User: What is the target, and where does this nanobody sit on it?

Target sequence: MTTSKKLSDIELAIASVVRGELAKRRLSANAFASKLGLSQPALSAKLRGGTKFSIGELEAFASELGLSLSWVIMSAEKQLQRDPSAVYGLAADQRTDATDRRQEGEQENP

Starting nanobody: QVQLQESGGGLVQAGGSLRLSCAASGSVTPSYAMGWYRQAPGKQREFVAISYKTIILYAGSVKGRFTISRDNAKNTVYLQMNSLEPEDTAVYYCNVSSFGDDYWGQGTQVTVSA

Advisor: The target is a helix-turn-helix transcriptional regulator from Micrococcales, possibly one domain of it. The site is mostly helical, mixing nonpolar target residues such as Ile73 and Met74 with the polar Ser70 and Glu77. All structures and binding effects here are computed from a model's assessment of the interface, not measured. Numbering is sequential along each chain, not by an antibody scheme.

User: The binder's Ile56 grazes target Asn109, its Tyr58 grazes target Ile55 and Pro110, and its Ser97 rests on target Met74. What do arginines in place of Ile56 and Tyr58, with isoleucine in place of Ser97, do to binding?

Advisor: They greatly impair predicted binding. The variant cannot be placed reliably, so no contacts show which edit is responsible.

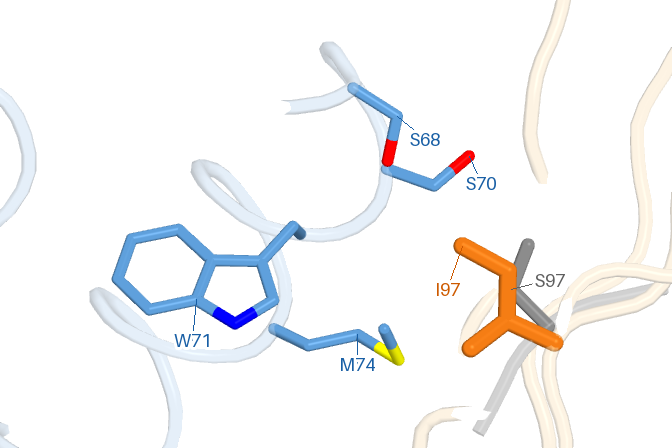
Isoleucine (orange) in place of Ser97 (gray), overlaid on the earlier pose, with target Ser70, Trp71 and Met74 (blue). In every panel, a dashed line is a polar contact in that particular model; the description keeps to bonds found in a majority of the models.

User: Tyr52 lies against target Met74 and Glu77, while Gly100 has no stable contact. With glycine in place of Tyr52 and threonine in place of Gly100, is the binder less sticky?

Advisor: No, it is predicted to be stickier, and becomes the current lead. Gly52 only skims target Glu77, and Thr100 has no steady partner. Binder Lys53 loses its salt bridge, but binder Tyr37 gains hydrogen bonds to target Ser70, which may outweigh that loss. Neither edit can be credited alone.

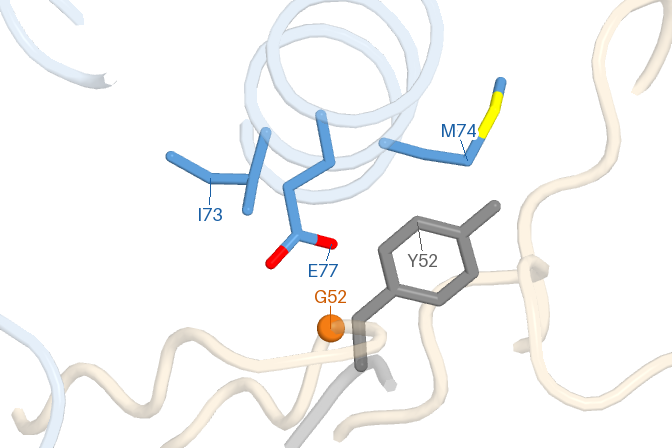
Glycine in place of Tyr52, with target Ile73, Met74 and Glu77.

User: Binder Thr54 and Ile55 hydrogen-bond to target Glu77, the latter also touching target Ile10 and Ile73. Asn95 hydrogen-bonds to target Ser70. How does binding shift with lysine in place of Thr54, leucine in place of Ile55 and arginine in place of Asn95?

Advisor: It shifts downward in the prediction. Leu55 preserves its contacts, but Lys54 keeps only the backbone bond. The pose moves, and both Arg95 and binder Tyr37 lack bonds to target Ser70, a plausible cost.

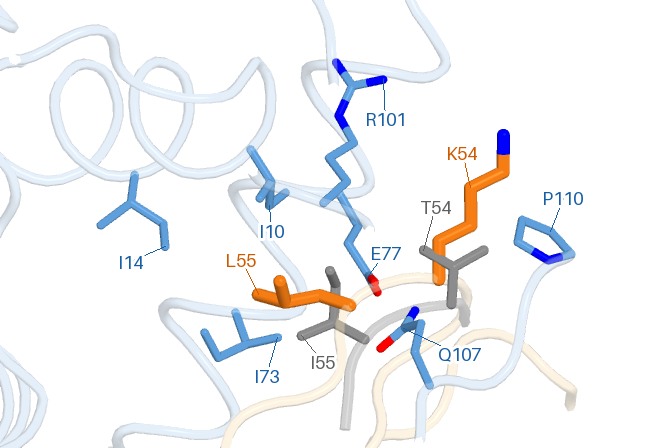
Leucine in place of Ile55 and lysine in place of Thr54, with target Ile10, Ile73 and Glu77.

User: Phe99 touches target Met74 and Lys78, and Asp102 hydrogen-bonds to target Ser68. What about histidine in place of Phe99 and glutamate in place of Asp102?

Advisor: There is essentially no predicted effect, so neither is kept. His99 retains target Met74 but loses Lys78, while Glu102 still bonds to target Ser68. Each apparently does enough of the old job.

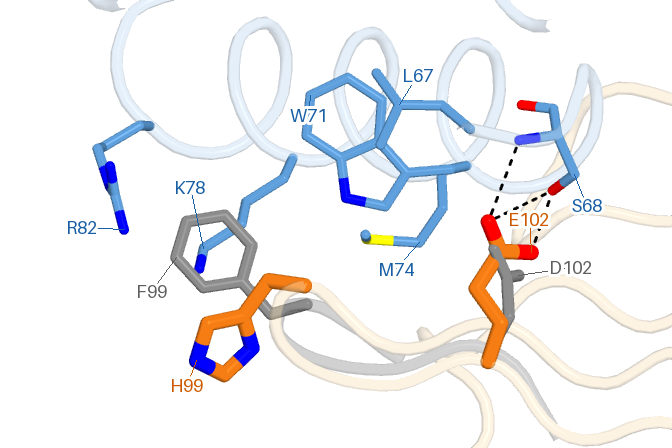
Histidine in place of Phe99 and glutamate in place of Asp102, with target Ser68, Met74 and Lys78.

User: Ser97 now touches target Ser70 and Trp71, hydrogen-bonding to the latter's backbone. Does alanine in place of Ser97 make the binder less sticky?

Advisor: No, it is modelled as stickier, and the edit joins the current lead. Ala97 keeps both packing contacts without the bond. Perhaps that bond does not repay the cost of stripping water from serine's hydroxyl.

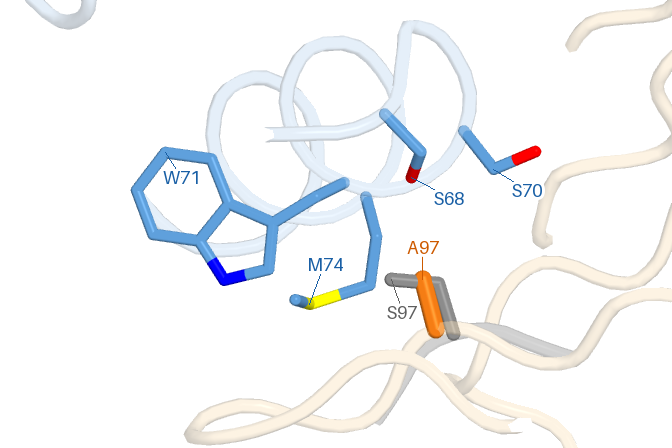
Alanine in place of Ser97, with target Ser70 and Trp71.

User: Ser31 skims target Met74, Gly52 skims target Glu77, and Asp102 bonds to target Ser68. How does binding shift with valine in place of Ser31, phenylalanine in place of Gly52 and glutamate in place of Asp102?

Advisor: Predicted binding shifts upward, and all three carry forward. Phe52 covers target Met74 and Glu77, Val31 remains peripheral, and Glu102 bonds to target Ser68. Binder Gln44 also gains a hydrogen bond to target Ser63. An aromatic ring suits methionine and may help, though its contribution is not isolated.

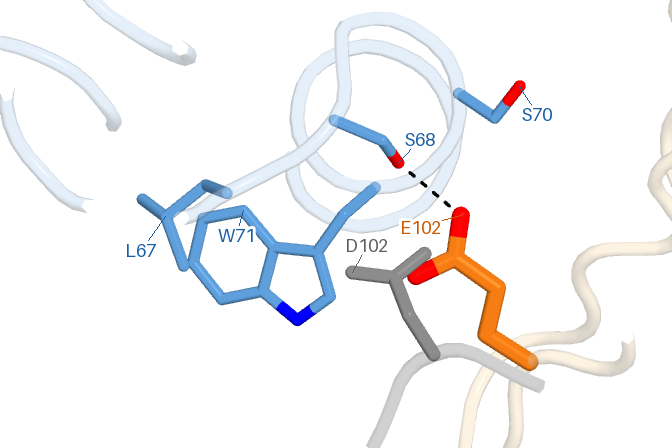
Glutamate in place of Asp102, with target Ser68 and Trp71.

User: Ser98 hardly reaches target Met74. What does valine in place of Ser98 do?

Advisor: It severely impairs predicted binding. Val98 makes just as little contact, but neighboring Phe99 loses target Met74 and Glu77. The edit may reshape CDR3, the binder loop carrying both residues.

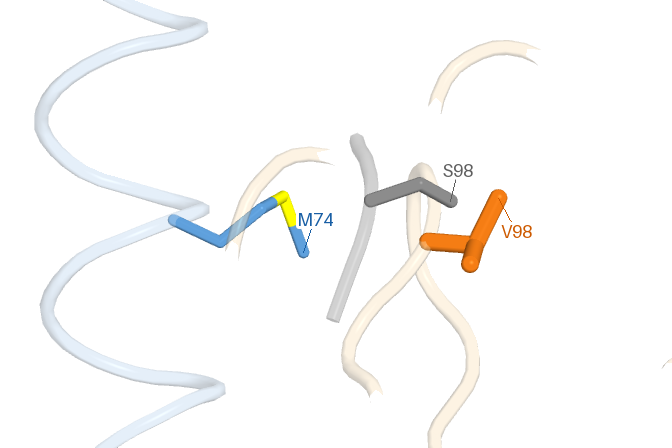
Valine in place of Ser98, with target Met74.

User: Phe52 covers target Met74 and Glu77, Lys53 forms a salt bridge with that glutamate, and Ser98 skims the methionine. Is the binder less sticky with tyrosine in place of Phe52, phenylalanine in place of Lys53 and isoleucine in place of Ser98?

Advisor: Yes, far less sticky, by prediction. Tyr52 adds target Ile73, but the pose moves, the salt bridge disappears and Phe99 leaves target Met74. Both the lost charge and a disturbed CDR3 could contribute.

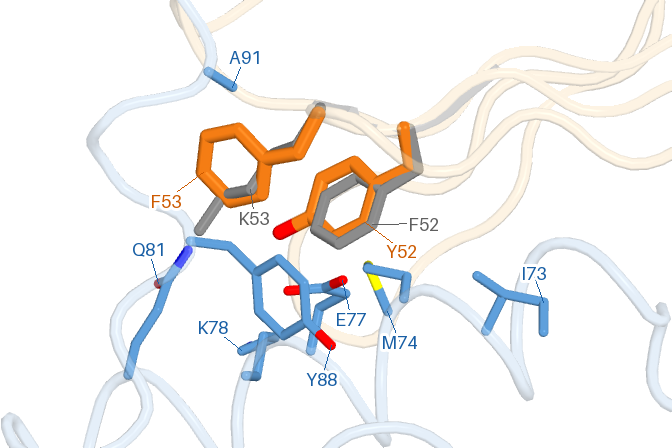
Tyrosine in place of Phe52 and phenylalanine in place of Lys53, with target Met74 and Glu77 and the old binder overlaid on the new pose.

User: Tyr58 grazes target Ile55, and Asn95 bonds to target Ser70. How does binding shift with arginine in place of each?

Advisor: It shifts sharply downward in the model, with no dependable pose. Either long, charged side chain might be hard to accommodate.

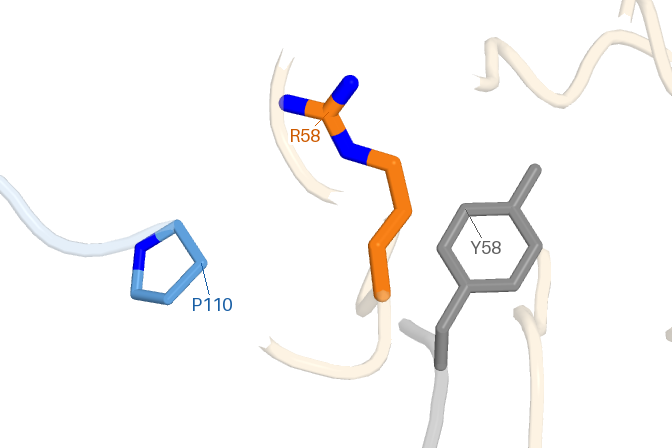
Arginine in place of Tyr58, with target Pro110.

User: Binder Ala33 rests on target Met74, which binder Tyr32 and Ser98 only brush. What about alanine in place of Tyr32, tyrosine in place of Ala33 and leucine in place of Ser98?

Advisor: They strongly impair computed binding. Ala32 loses contact and Leu98 adds none. Tyr33 reaches target Ile73 and Met74, but binder Phe52 and Phe99 both lose that methionine, suggesting crowding, a changed loop, or both.

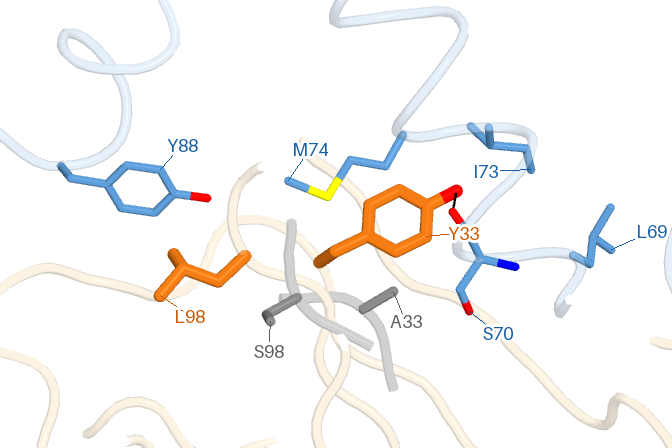
Tyrosine in place of Ala33 and leucine in place of Ser98, with target Ile73 and Met74.

User: Binder Ile55 brushes target Ile10, Ala97 sits on target Ser70, and Ser98 skims target Met74. Is the binder less sticky with methionine in place of Ile55, proline in place of Ala97 and arginine in place of Ser98?

Advisor: Yes, it is expected to be much less sticky. Met55 meets target Ile10 and Ile73, and Pro97 adds target Met74, but the pose moves and binder Phe47 loses its backbone bond to target Glu59. The CDR3 edits may distort the fit.

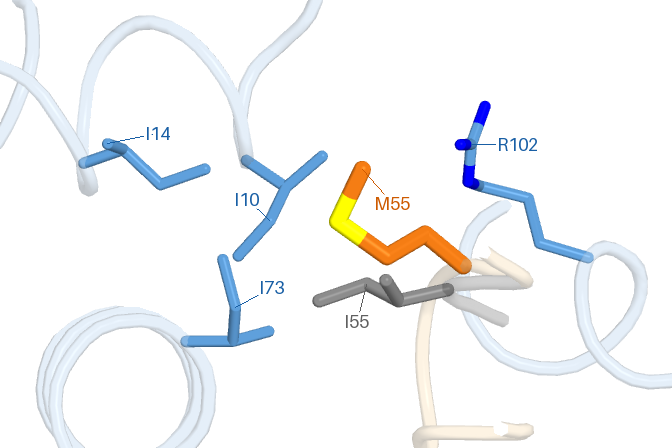
Methionine in place of Ile55, with target Ile10 and Ile73 and the old binder overlaid on the new pose.

User: Ile50 touches target Ser70 and Ile73, and Phe52 touches target Met74 and Glu77. How does binding shift with leucine in place of Ile50 and tyrosine in place of Phe52?

Advisor: Predicted binding hardly shifts, so the current lead stays. Both conservative edits preserve those contacts. Tyr52 adds a hydrogen bond to target Glu77, perhaps merely replacing one with water.

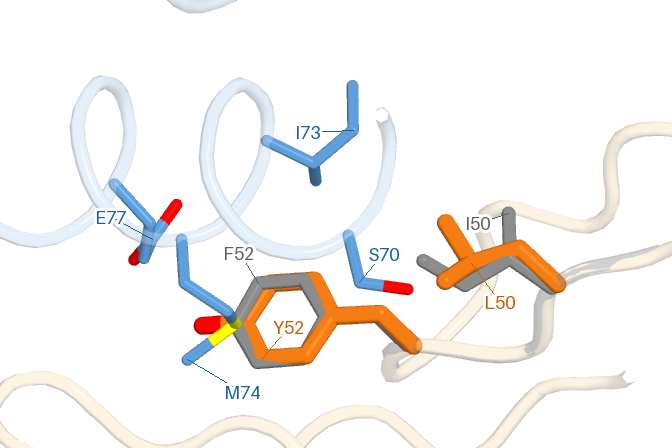
Tyrosine in place of Phe52 and leucine in place of Ile50, with target Ser70, Ile73, Met74 and Glu77.

User: Phe52 has those same partners, and Glu102 bonds to target Ser68. What do tyrosine in place of Phe52 and asparagine in place of Glu102 do?

Advisor: They greatly impair modelled binding. Tyr52 keeps its packing, but Asn102 has no steady contact, the pose moves, and binder Tyr37 loses bonds to the target backbone. Since tyrosine is tolerated in the previous variant, Asn102 is the likelier cause.

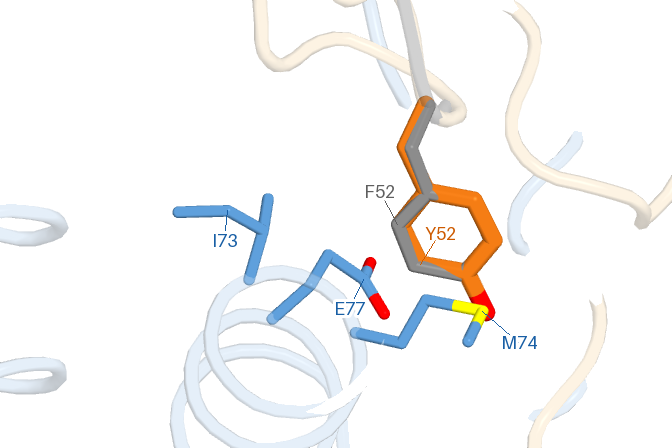
Tyrosine in place of Phe52, with target Met74 and Glu77 and the old binder overlaid on the new pose.

User: Is the binder less sticky with leucine in place of Ser98, which skims target Met74, and serine in place of Glu102, which bonds to target Ser68?

Advisor: Yes, far less sticky in the prediction. Leu98 only brushes target Trp71 and Met74, the pose changes, and Ser102 seems too short to keep the bond. Either edit could be costly.

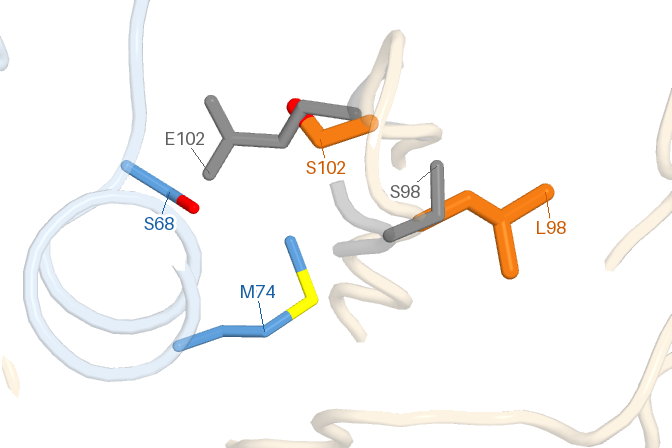
Serine in place of Glu102 and leucine in place of Ser98, with target Ser68 and Met74 and the old binder overlaid on the new pose.

User: Val31 and Ser98 graze target Met74, while Ala97 sits on target Ser70. How does binding shift with leucine in place of Val31 and tyrosines in place of Ala97 and Ser98?

Advisor: Computed binding shifts steeply downward. Leu31 and Tyr98 have no stable partners. Tyr97 lies against target Trp71 and Met74, while Phe99 loses target Met74, Glu77 and Lys78, possibly displaced by the new rings.

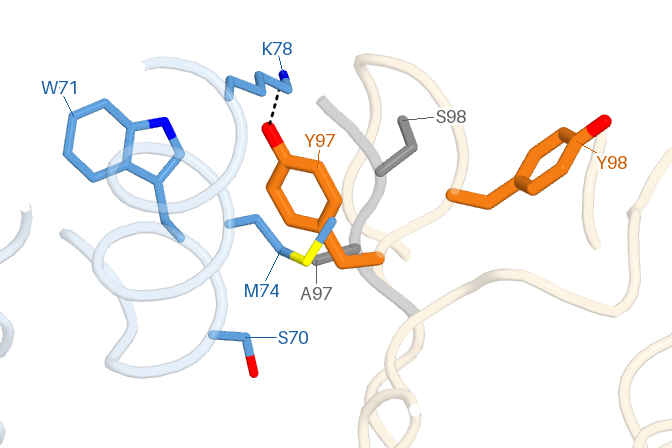
Tyrosines in place of Ala97 and Ser98, with target Ser70, Trp71, Met74 and Lys78.

User: Phe99 spans target Met74, Glu77, Lys78 and Gln81. What does leucine in place of Phe99 do?

Advisor: It has no appreciable predicted effect and is not adopted. Leu99 keeps all but target Gln81, suggesting that this packing does not require a ring.

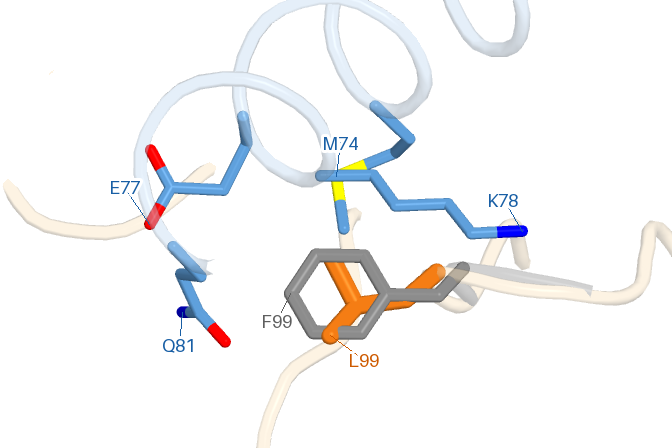
Leucine in place of Phe99, with target Met74, Glu77, Lys78 and Gln81.

User: Tyr58 grazes target Ile55. Is the binder less sticky with phenylalanine in place of Tyr58?

Advisor: No, it is predicted to be about equally sticky, and the current lead stands. Phe58 makes the same light contact, so the hydroxyl appears dispensable.

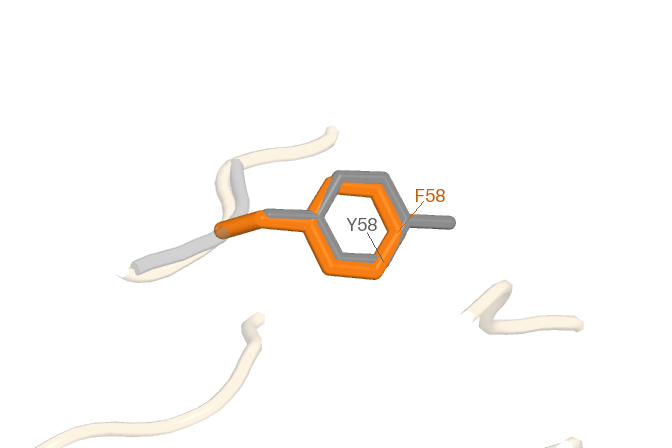
Phenylalanine in place of Tyr58, with no target residue near enough to draw.

User: Asn95 hydrogen-bonds to target Ser70. How does binding shift with only arginine in place of Asn95?

Advisor: Predicted binding shifts far downward, and no reliable pose emerges. Arginine is probably too long for a spot that suits a compact amide, which may also help explain the earlier variants containing it.

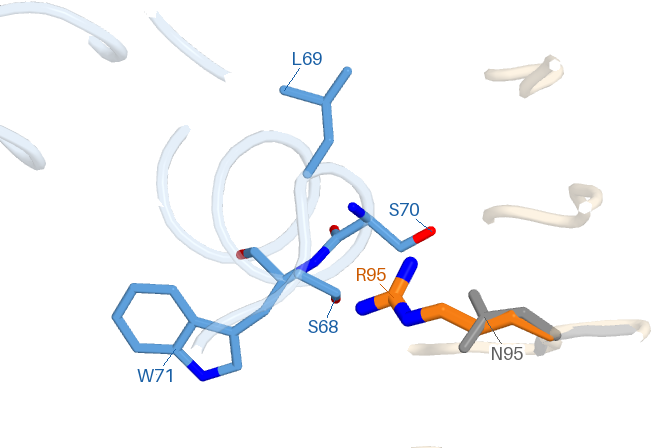
Arginine in place of Asn95, overlaid on the earlier pose, with target Ser68 and Ser70.

User: Which design comes out best overall?

Advisor: The best has valine in place of Ser31, phenylalanine in place of Tyr52, alanine in place of Ser97, threonine in place of Gly100 and glutamate in place of Asp102. It is predicted to bind far better than the start, with a confidently modelled interface.

Its sequence: QVQLQESGGGLVQAGGSLRLSCAASGSVTPVYAMGWYRQAPGKQREFVAISFKTIILYAGSVKGRFTISRDNAKNTVYLQMNSLEPEDTAVYYCNVASFTDEYWGQGTQVTVSA

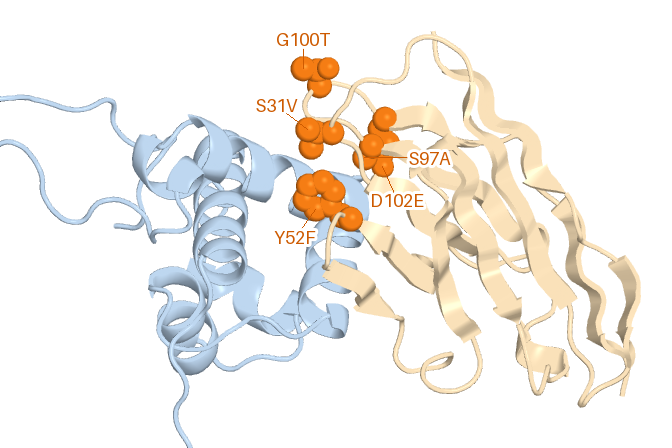
The whole final complex, with the target pale blue, the binder pale orange and side chains differing from the start as orange spheres.

User: What does this target want from a binder?

Advisor: The predictions favor hydrogen bonds to target Ser68 and Ser70, supplied by binder Tyr37, a compact Asn95 and an acidic residue at 102. Around target Met74, they favor binder Ala33, phenylalanine or tyrosine at 52 in the final setting, and phenylalanine or leucine at 99. Binder Phe47 and Ile50 extend the nonpolar contact, and Lys53 pairs with target Glu77.

They also favor keeping binder positions 97 and 98 small, as alanine and serine. Ser98 makes little contact, yet every variant enlarging it fares much worse, although only valine is tested alone. The edits to avoid are bulk there, arginine at 95 and, probably, removal of the acid at 102.